The target is a bacterial aldehyde-activating protein, and the binder is an antibody Fv. The site takes in the target's strand and loop residues from Q66 to R72 and from Q86 to R91, along with helical Q34 and loop residues such as F113 and S133.

Target sequence: MTGTPTATGHCLCGAVRYRVFAPLRPASVCHCSQCRRQHGALGSYTGGIPVDSLEIDGADRLAWYQSSASARRGFCRECGSKLFWQAMDRRTLDVALGSLDPPTGIVLARHIFVADKGDYYEIADELPRFAGSSAA

Starting design: VH: QVQLVESGGGVVQPGGSLRLSCAASGFTFSDYVMHWVRQVPGKGLEWVAIISIIDDVTYYADSVQGRFTISRDNSKKTLFLRMNSLRAEDTAVYYCAKALPGSVFIGYWGQGTLVTVSS VL: DIQMTQSPSTLSASVGDRVTITCRASQGVNDLLAWYQQKPGKAPKLLIYKISNLHSGVPSRFSGSGSGTEFTLTITSLQPEDFATYYCQQLAGSGTFGQGTKVEIK

Backbone model:
Amino acid sequence: MTGTPTATGHCLCGAVRYRVFAPLRPASVCHCSQCRRQHGALGSYTGGIPVDSLEIDGADRLAWYQSSASARRGFCRECGSKLFWQAMDRRTLDVALGSLDPPTGIVLARHIFVADKGDYYEIADELPRFAGSSAA
Amino acid sequence: QVQLVESGGGVVQPGGSLRLSCAASGFTFSDYVMHWVRQVPGKGLEWVAIISIIDDVTYYADSVQGRFTISRDNSKKTLFLRMNSLRAEDTAVYYCAKALPGSVFIGYWGQGTLVTVSS
Amino acid sequence: DIQMTQSPSTLSASVGDRVTITCRASQGVNDLLAWYQQKPGKAPKLLIYKISNLHSGVPSRFSGSGSGTEFTLTITSLQPEDFATYYCQQLAGSGTFGQGTKVEIK
């Protein structure tokens, strides 16, 4: 890939690092049970980034958990940082917002899978809420 | 028109191996998620495996994990299921299945091929 | 592992009847739910995906609804060609199917 990255990021320990060469789109906050269990919190991800627009250093420390028939989740095997979400049917990666180096330029745009919301918090902003995916 | 034709079924002894093939036509094979699903005659459907459009990423039912391998050859437009360490409970009709566009949902099914595991 | 339980297992009905089949998941499956029809000796056929989206070519008498863990397939006026076995499937976990509901002529 050529040119200046739009964004960069890394895991907590720095063993996995990435560079993004596509515009970052507004992010979603996912309230589904898989995101909550994996993160121990809410999952917040970019819109899909084409895999050809992403470069990864330390890929030998990147591990994948096939969390369902529909998606897998990427994380650093050394420190456990959650980095990526990937659908089985798309040539994109969603990047976990907390792994991005500031400034990100990212704005949260929506809440998805609110029907699965945990009972220990309230959604206090005025962003659009979707019971399932935002495309529904 | 979508066509999926399974082959390679037959009779095999327990502990044996078999490779199923599914010849695909009528669509751009590399753009679609593919599945294997099986059905014991007279019984219900059992999902077996899925393969992604990306980097041969796969997922398996617990009952076959470690024994079966789903794979694809995009240049030959062919889906495969390699079955090792076969057991009597693997006896079933095996269906090749194509997902809907941009989806993991199964949209189209082949006619199936019978695998019988018996001594 | 997400288990899918269909009810009833068998259902007798007459042409023209309204038929309702329920599928219950052991955990939330988001919108990753589909319904299939299978006739004896034939491969299954997709009816509905993403809870309520009718697949191309499926008659409008079929509809799907539900959320969370409980989902329903409805046939508003049963036709002779609708006597078949129906399956739900989830893809939020391991792709599990329900055990099937056989719809028989009364």

Every structure here is computed, and every statement about binding is a prediction drawn from those models, with nothing measured. Numbering runs sequentially along each chain. Antibody residues carry VH or VL, and bare residue names belong to the target. Each mutant is compared with the working design, the best one so far.

How is binding affected by VH S103K + VL G93A? Negatively, the prediction says, so both are dropped. VH 103 in CDR-H3 still hydrogen-bonds to D89, and VL 93 in CDR-L3 to A69. Both bonds use the antibody's backbone, so the larger side chains add no direct contact. New contacts with Q86 and S133 appear elsewhere, which leaves the decline unexplained.

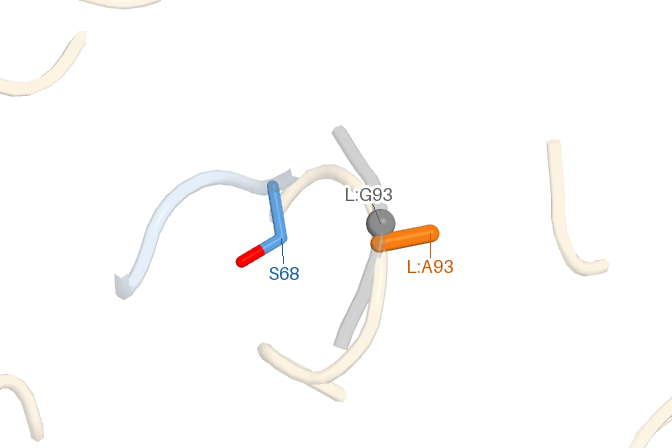
VL G93A near target S68, with old side chains in gray, new ones in orange and target residues in blue. The close-ups each come from a single predicted structure, whose polar contacts are dashed; the text goes by what most predictions agree on, which may be fewer bonds.

What does VH S52A + VH I53T do to binding? It impairs predicted binding, and the starting design stays. In CDR-H2, alanine lacks the hydroxyl that VH S52 offers to the backbone of M88. The smaller threonine keeps the backbone bonds of VH 53 but stops packing against D89, R90 and R91. Either loss could account for the result.

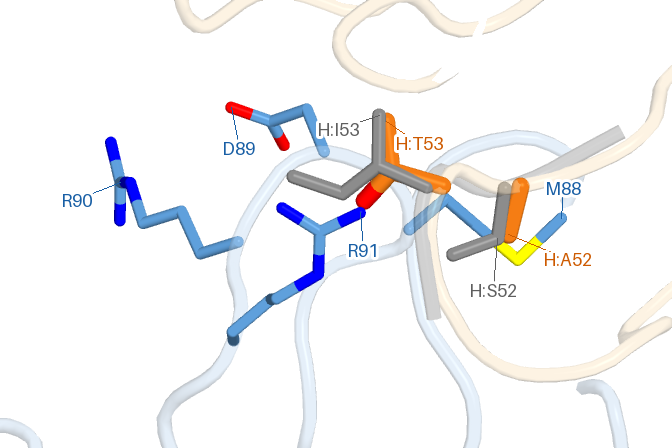
VH S52A + VH I53T beside target M88, D89, R90 and R91.

What's the verdict on VH I53L + VL G95A? Favourable: modelled binding improves, and this becomes the working design. Leucine preserves the packing along D89 to R91 and the backbone bonds to M88 and R91, while VL 95 only grazes A69, as before. Elsewhere, VL K50 gains a hydrogen bond to S133, VH W47 leaves A69, and VL L91 loses its backbone bond to S70. Leucine may fit the loop better, but neither change is tested alone.

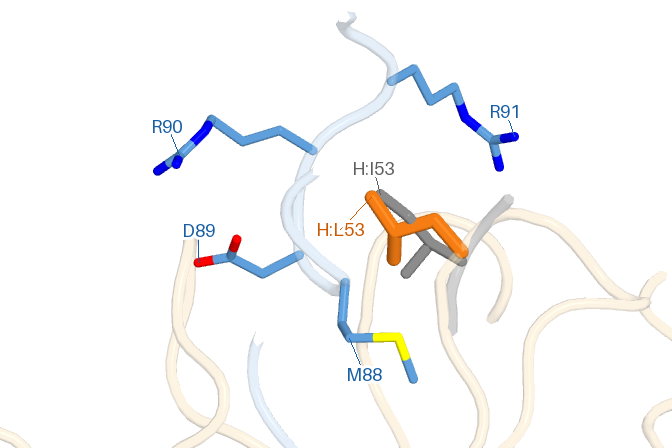
VH I53L with target M88, D89, R90 and R91.

Does VH V57Q + VL A92T + VL S94Y sacrifice binding strength? No, predicted strength is about the same, though without a gain the changes are left behind. Glutamine keeps the CDR-H2 valine's packing on R72 and M88 and adds hydrogen bonds to Q66 and the backbones of R72 and A87. VH D56 also forms a salt bridge with R72. However, VH L53 loses its backbone bond to M88, perhaps offsetting these gains. The two VL positions keep their old contacts.

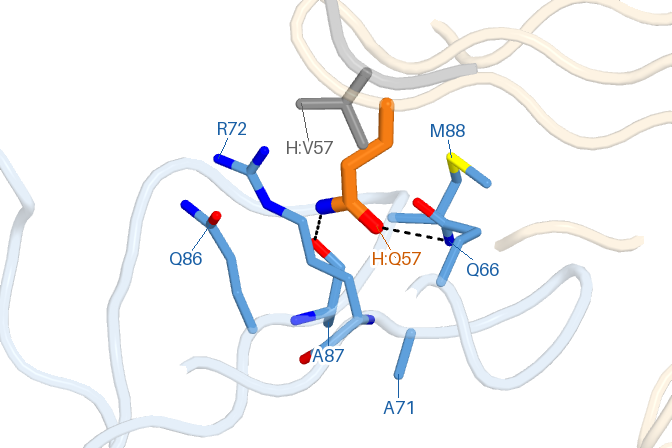
VH V57Q among target Q66, A71, R72, Q86, A87 and M88.

What's the effect of VH S30R + VL L91F? Neutral, as modelled, so the working design stands. VH 30 in CDR-H1 keeps its backbone bond to R91, although arginine puts a second positive charge nearby. In CDR-L3, the leucine's packing on A69 gives way to glancing contact between phenylalanine and S68, A69 and S70.

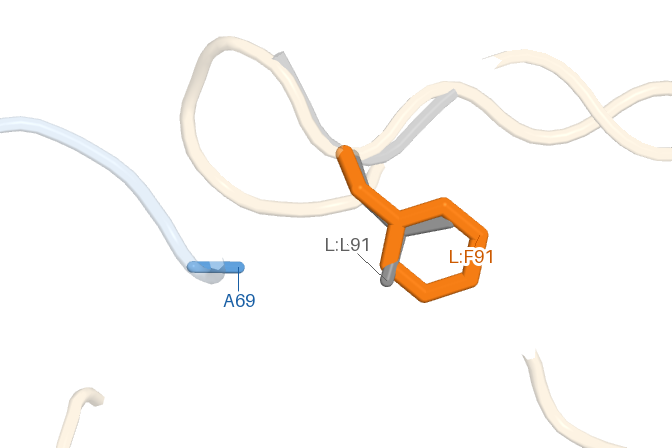
VL L91F next to target A69.

Does VH I54L + VH T58S + VL A92D undermine what the working design does well? No, it is predicted to build on it, and all three changes are carried forward. Where isoleucine only brushes Q86 and R91, leucine packs against both. Its branch sits farther from the backbone, which may help it reach those long side chains. VH 58 stays peripheral, and VL 92 keeps its backbone bond to Q34. The new packing is a plausible cause, though it isn't isolated.

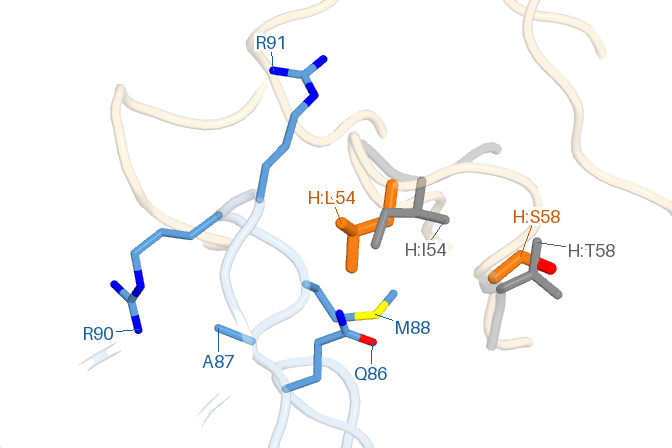
VH I54L + VH T58S near target Q86, A87, M88, R90 and R91.

How does binding respond to VH L53N + VH G102R + VL G93V? Very negatively in the prediction, and the mutant is discarded. It cannot be placed reliably on the target, so any explanation rests on the old contacts. Asparagine replaces a nonpolar group lying along D89 to R91, arginine adds bulk near D89, and valine could crowd the backbone bond from VL 93 to A69.

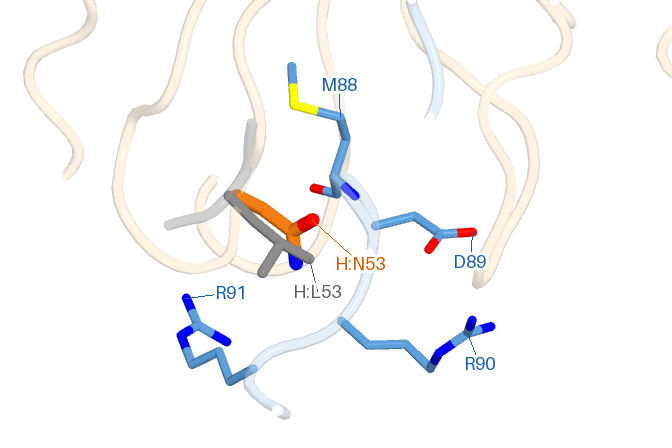
VH L53N overlaid on the working design's pose, with target M88, D89, R90 and R91.

What do VH I50L + VH L54I + VL K50W do to binding? They impair computed binding severely, and none is kept. Each gives something up. VH 50 holds A69 but loses M88, and VH 54 holds Q86 but loses R91. In CDR-L2, tryptophan fails to replace the lysine's hydrogen bond to S133. The two VH swaps preserve size and hydrophobicity, suggesting that shape matters to these contacts.

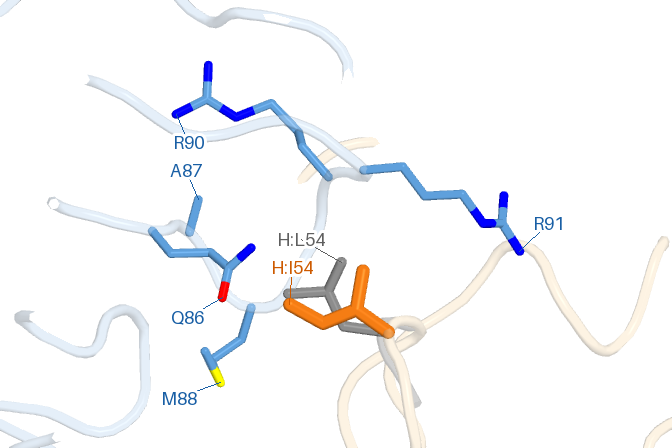
VH L54I beside target Q86, A87, M88, R90 and R91.

What's the verdict on VL L91F + VL D92S? Neutral: expected binding is essentially unchanged, and the working design remains. Both residues at VL 91 merely skim S68 to S70, while VH I50 loses its packing on A69. Serine bonds to Q34 through its backbone just as aspartate does, so the charge at VL 92 appears dispensable.

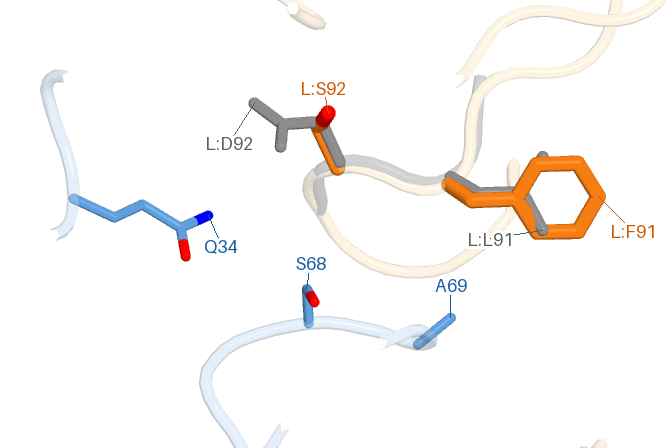
VL L91F + VL D92S with target Q34, S68 and A69.

Does VH V57E + VL L91N cost binding strength? Yes, a great deal is predicted to go, so both are set aside. No dependable pose emerges. Glutamate might seem a natural partner for R72, but the valine it replaces also packs on M88. Since neutral glutamine is tolerated here, partly burying a charge may be the problem. The polar asparagine near A69 could equally be responsible.

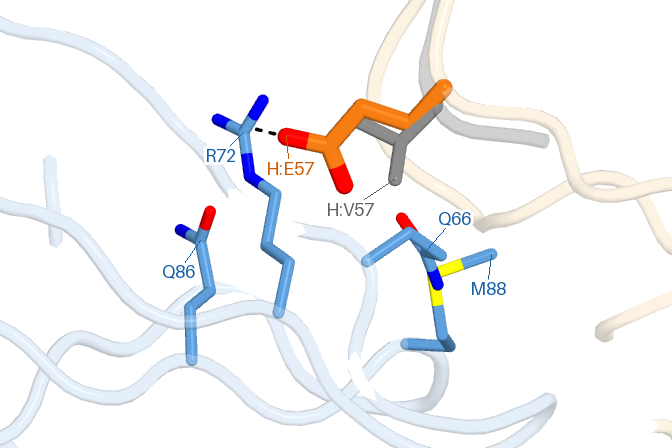
VH V57E with target Q66, R72, Q86 and M88.

What's the effect of VH S30R + VL L91F + VL D92S? Neutral, by prediction, and nothing is adopted. The backbone bonds to R91 and Q34 survive, the arginine again sits near R91's like charge, and VL 91 stays marginal. VH I50 loses A69 and VL K50 loses its bond to S133, suggesting that neither contact is essential.

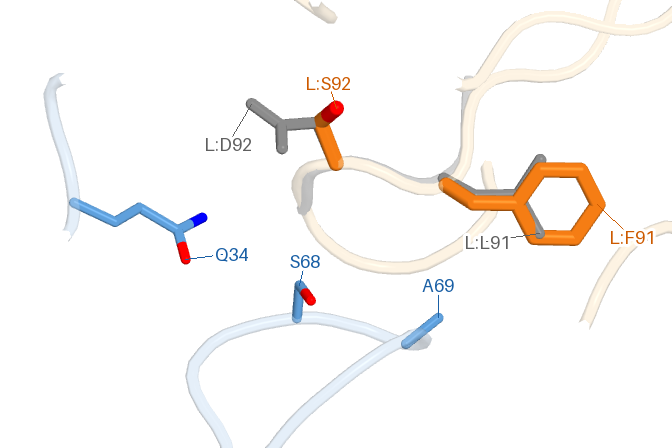
VL L91F + VL D92S near target Q34, S68 and A69.

Does VH S30R + VH P101E + VL D92S undercut the working design? No, it keeps pace in the model, without displacing it. VH 101 in CDR-H3 has no lasting target contact as proline or glutamate. The other two positions retain their backbone bonds to R91 and Q34, which probably explains their tolerance of these side chains.

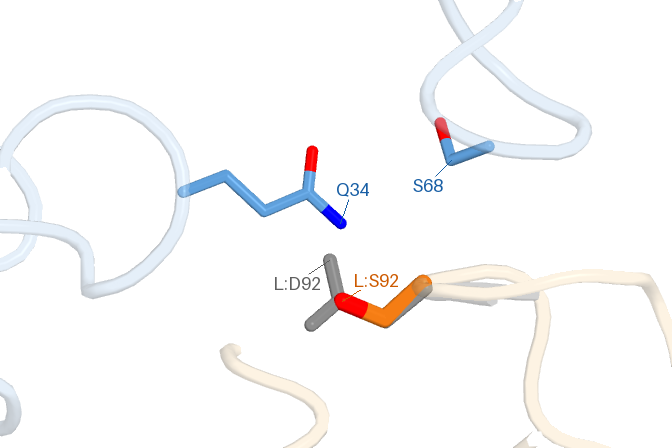
VL D92S beside target Q34 and S68.

How is binding affected by VH I50Y + VH I51L? Predicted binding falls sharply, with no trustworthy pose, and both are rejected. VH I50 packs against both A69 and M88, where a tyrosine ring may be too large. VH I51 hardly meets M88, but replacing it could reshape the base of CDR-H2.

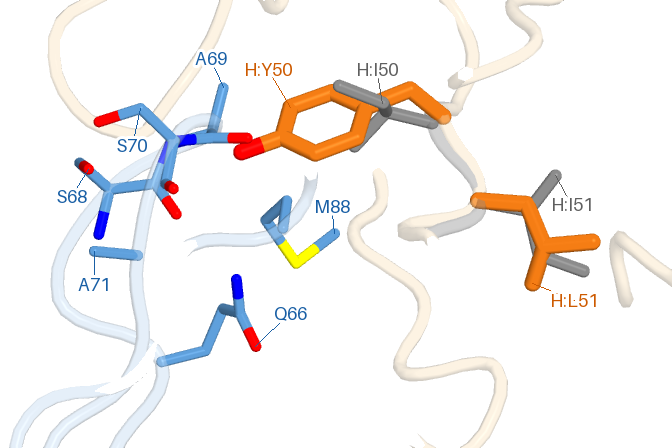
VH I50Y + VH I51L overlaid on the working design's pose, with target Q66, S68, A69, S70, A71 and M88.

What does VH L53G + VH Y59F + VL D31N do to binding? It greatly weakens modelled binding and leaves the pose uncertain, so the working design stays. Glycine removes the side chain that packs along D89 to R91 and may loosen CDR-H2, making it the likeliest cause. Still, VH Y59 also loses its hydroxyl beside Q66, S68 and A69, and VL D31 its charge at the fringe near F113 and S133.

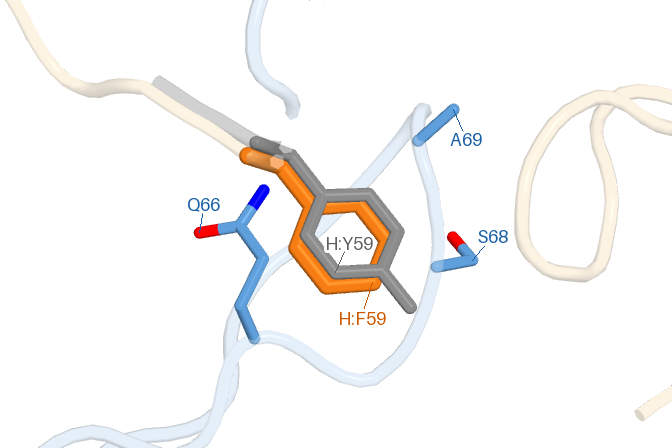
VH Y59F with target Q66, S68 and A69.

The best design overall is therefore VH I53L + VH I54L + VH T58S + VL A92D + VL G95A. It is predicted to bind better than the start, with a confidently modelled interface.

Final design: VH: QVQLVESGGGVVQPGGSLRLSCAASGFTFSDYVMHWVRQVPGKGLEWVAIISLLDDVSYYADSVQGRFTISRDNSKKTLFLRMNSLRAEDTAVYYCAKALPGSVFIGYWGQGTLVTVSS VL: DIQMTQSPSTLSASVGDRVTITCRASQGVNDLLAWYQQKPGKAPKLLIYKISNLHSGVPSRFSGSGSGTEFTLTITSLQPEDFATYYCQQLDGSATFGQGTKVEIK

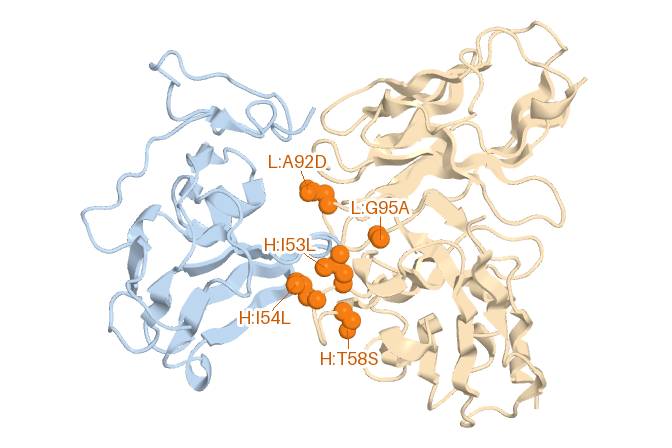
The whole final complex, with the target in pale blue, the binder in pale orange and side chains that differ from the start as orange spheres.

So what does this target want? The predictions favor a CDR-H2 fitted closely to the stretch from Q86 to R91: a serine hydroxyl at VH 52 for the M88 backbone, and leucines at VH 53 and 54 for packing. Around these, they favor isoleucine at VH 50 against A69 and M88, an uncharged residue at VH 57 against R72 and M88, and tyrosine at VH 59 along Q66 to A69. VH D31 adds a salt bridge to R91, and VH S103 a backbone bond to D89. On the light chain, VL G93 bonds to A69, VL N30 packs on F113 and VL K50 reaches S133.

VH 30, VH 101 and VL 92 look permissive, and VL 91 accepts phenylalanine. The predictions disfavor mutants with small or polar residues at VH 53, anything larger than glycine at VL 93, leucine or tyrosine at VH 50, or glutamate at VH 57, although each of these appears only alongside other changes.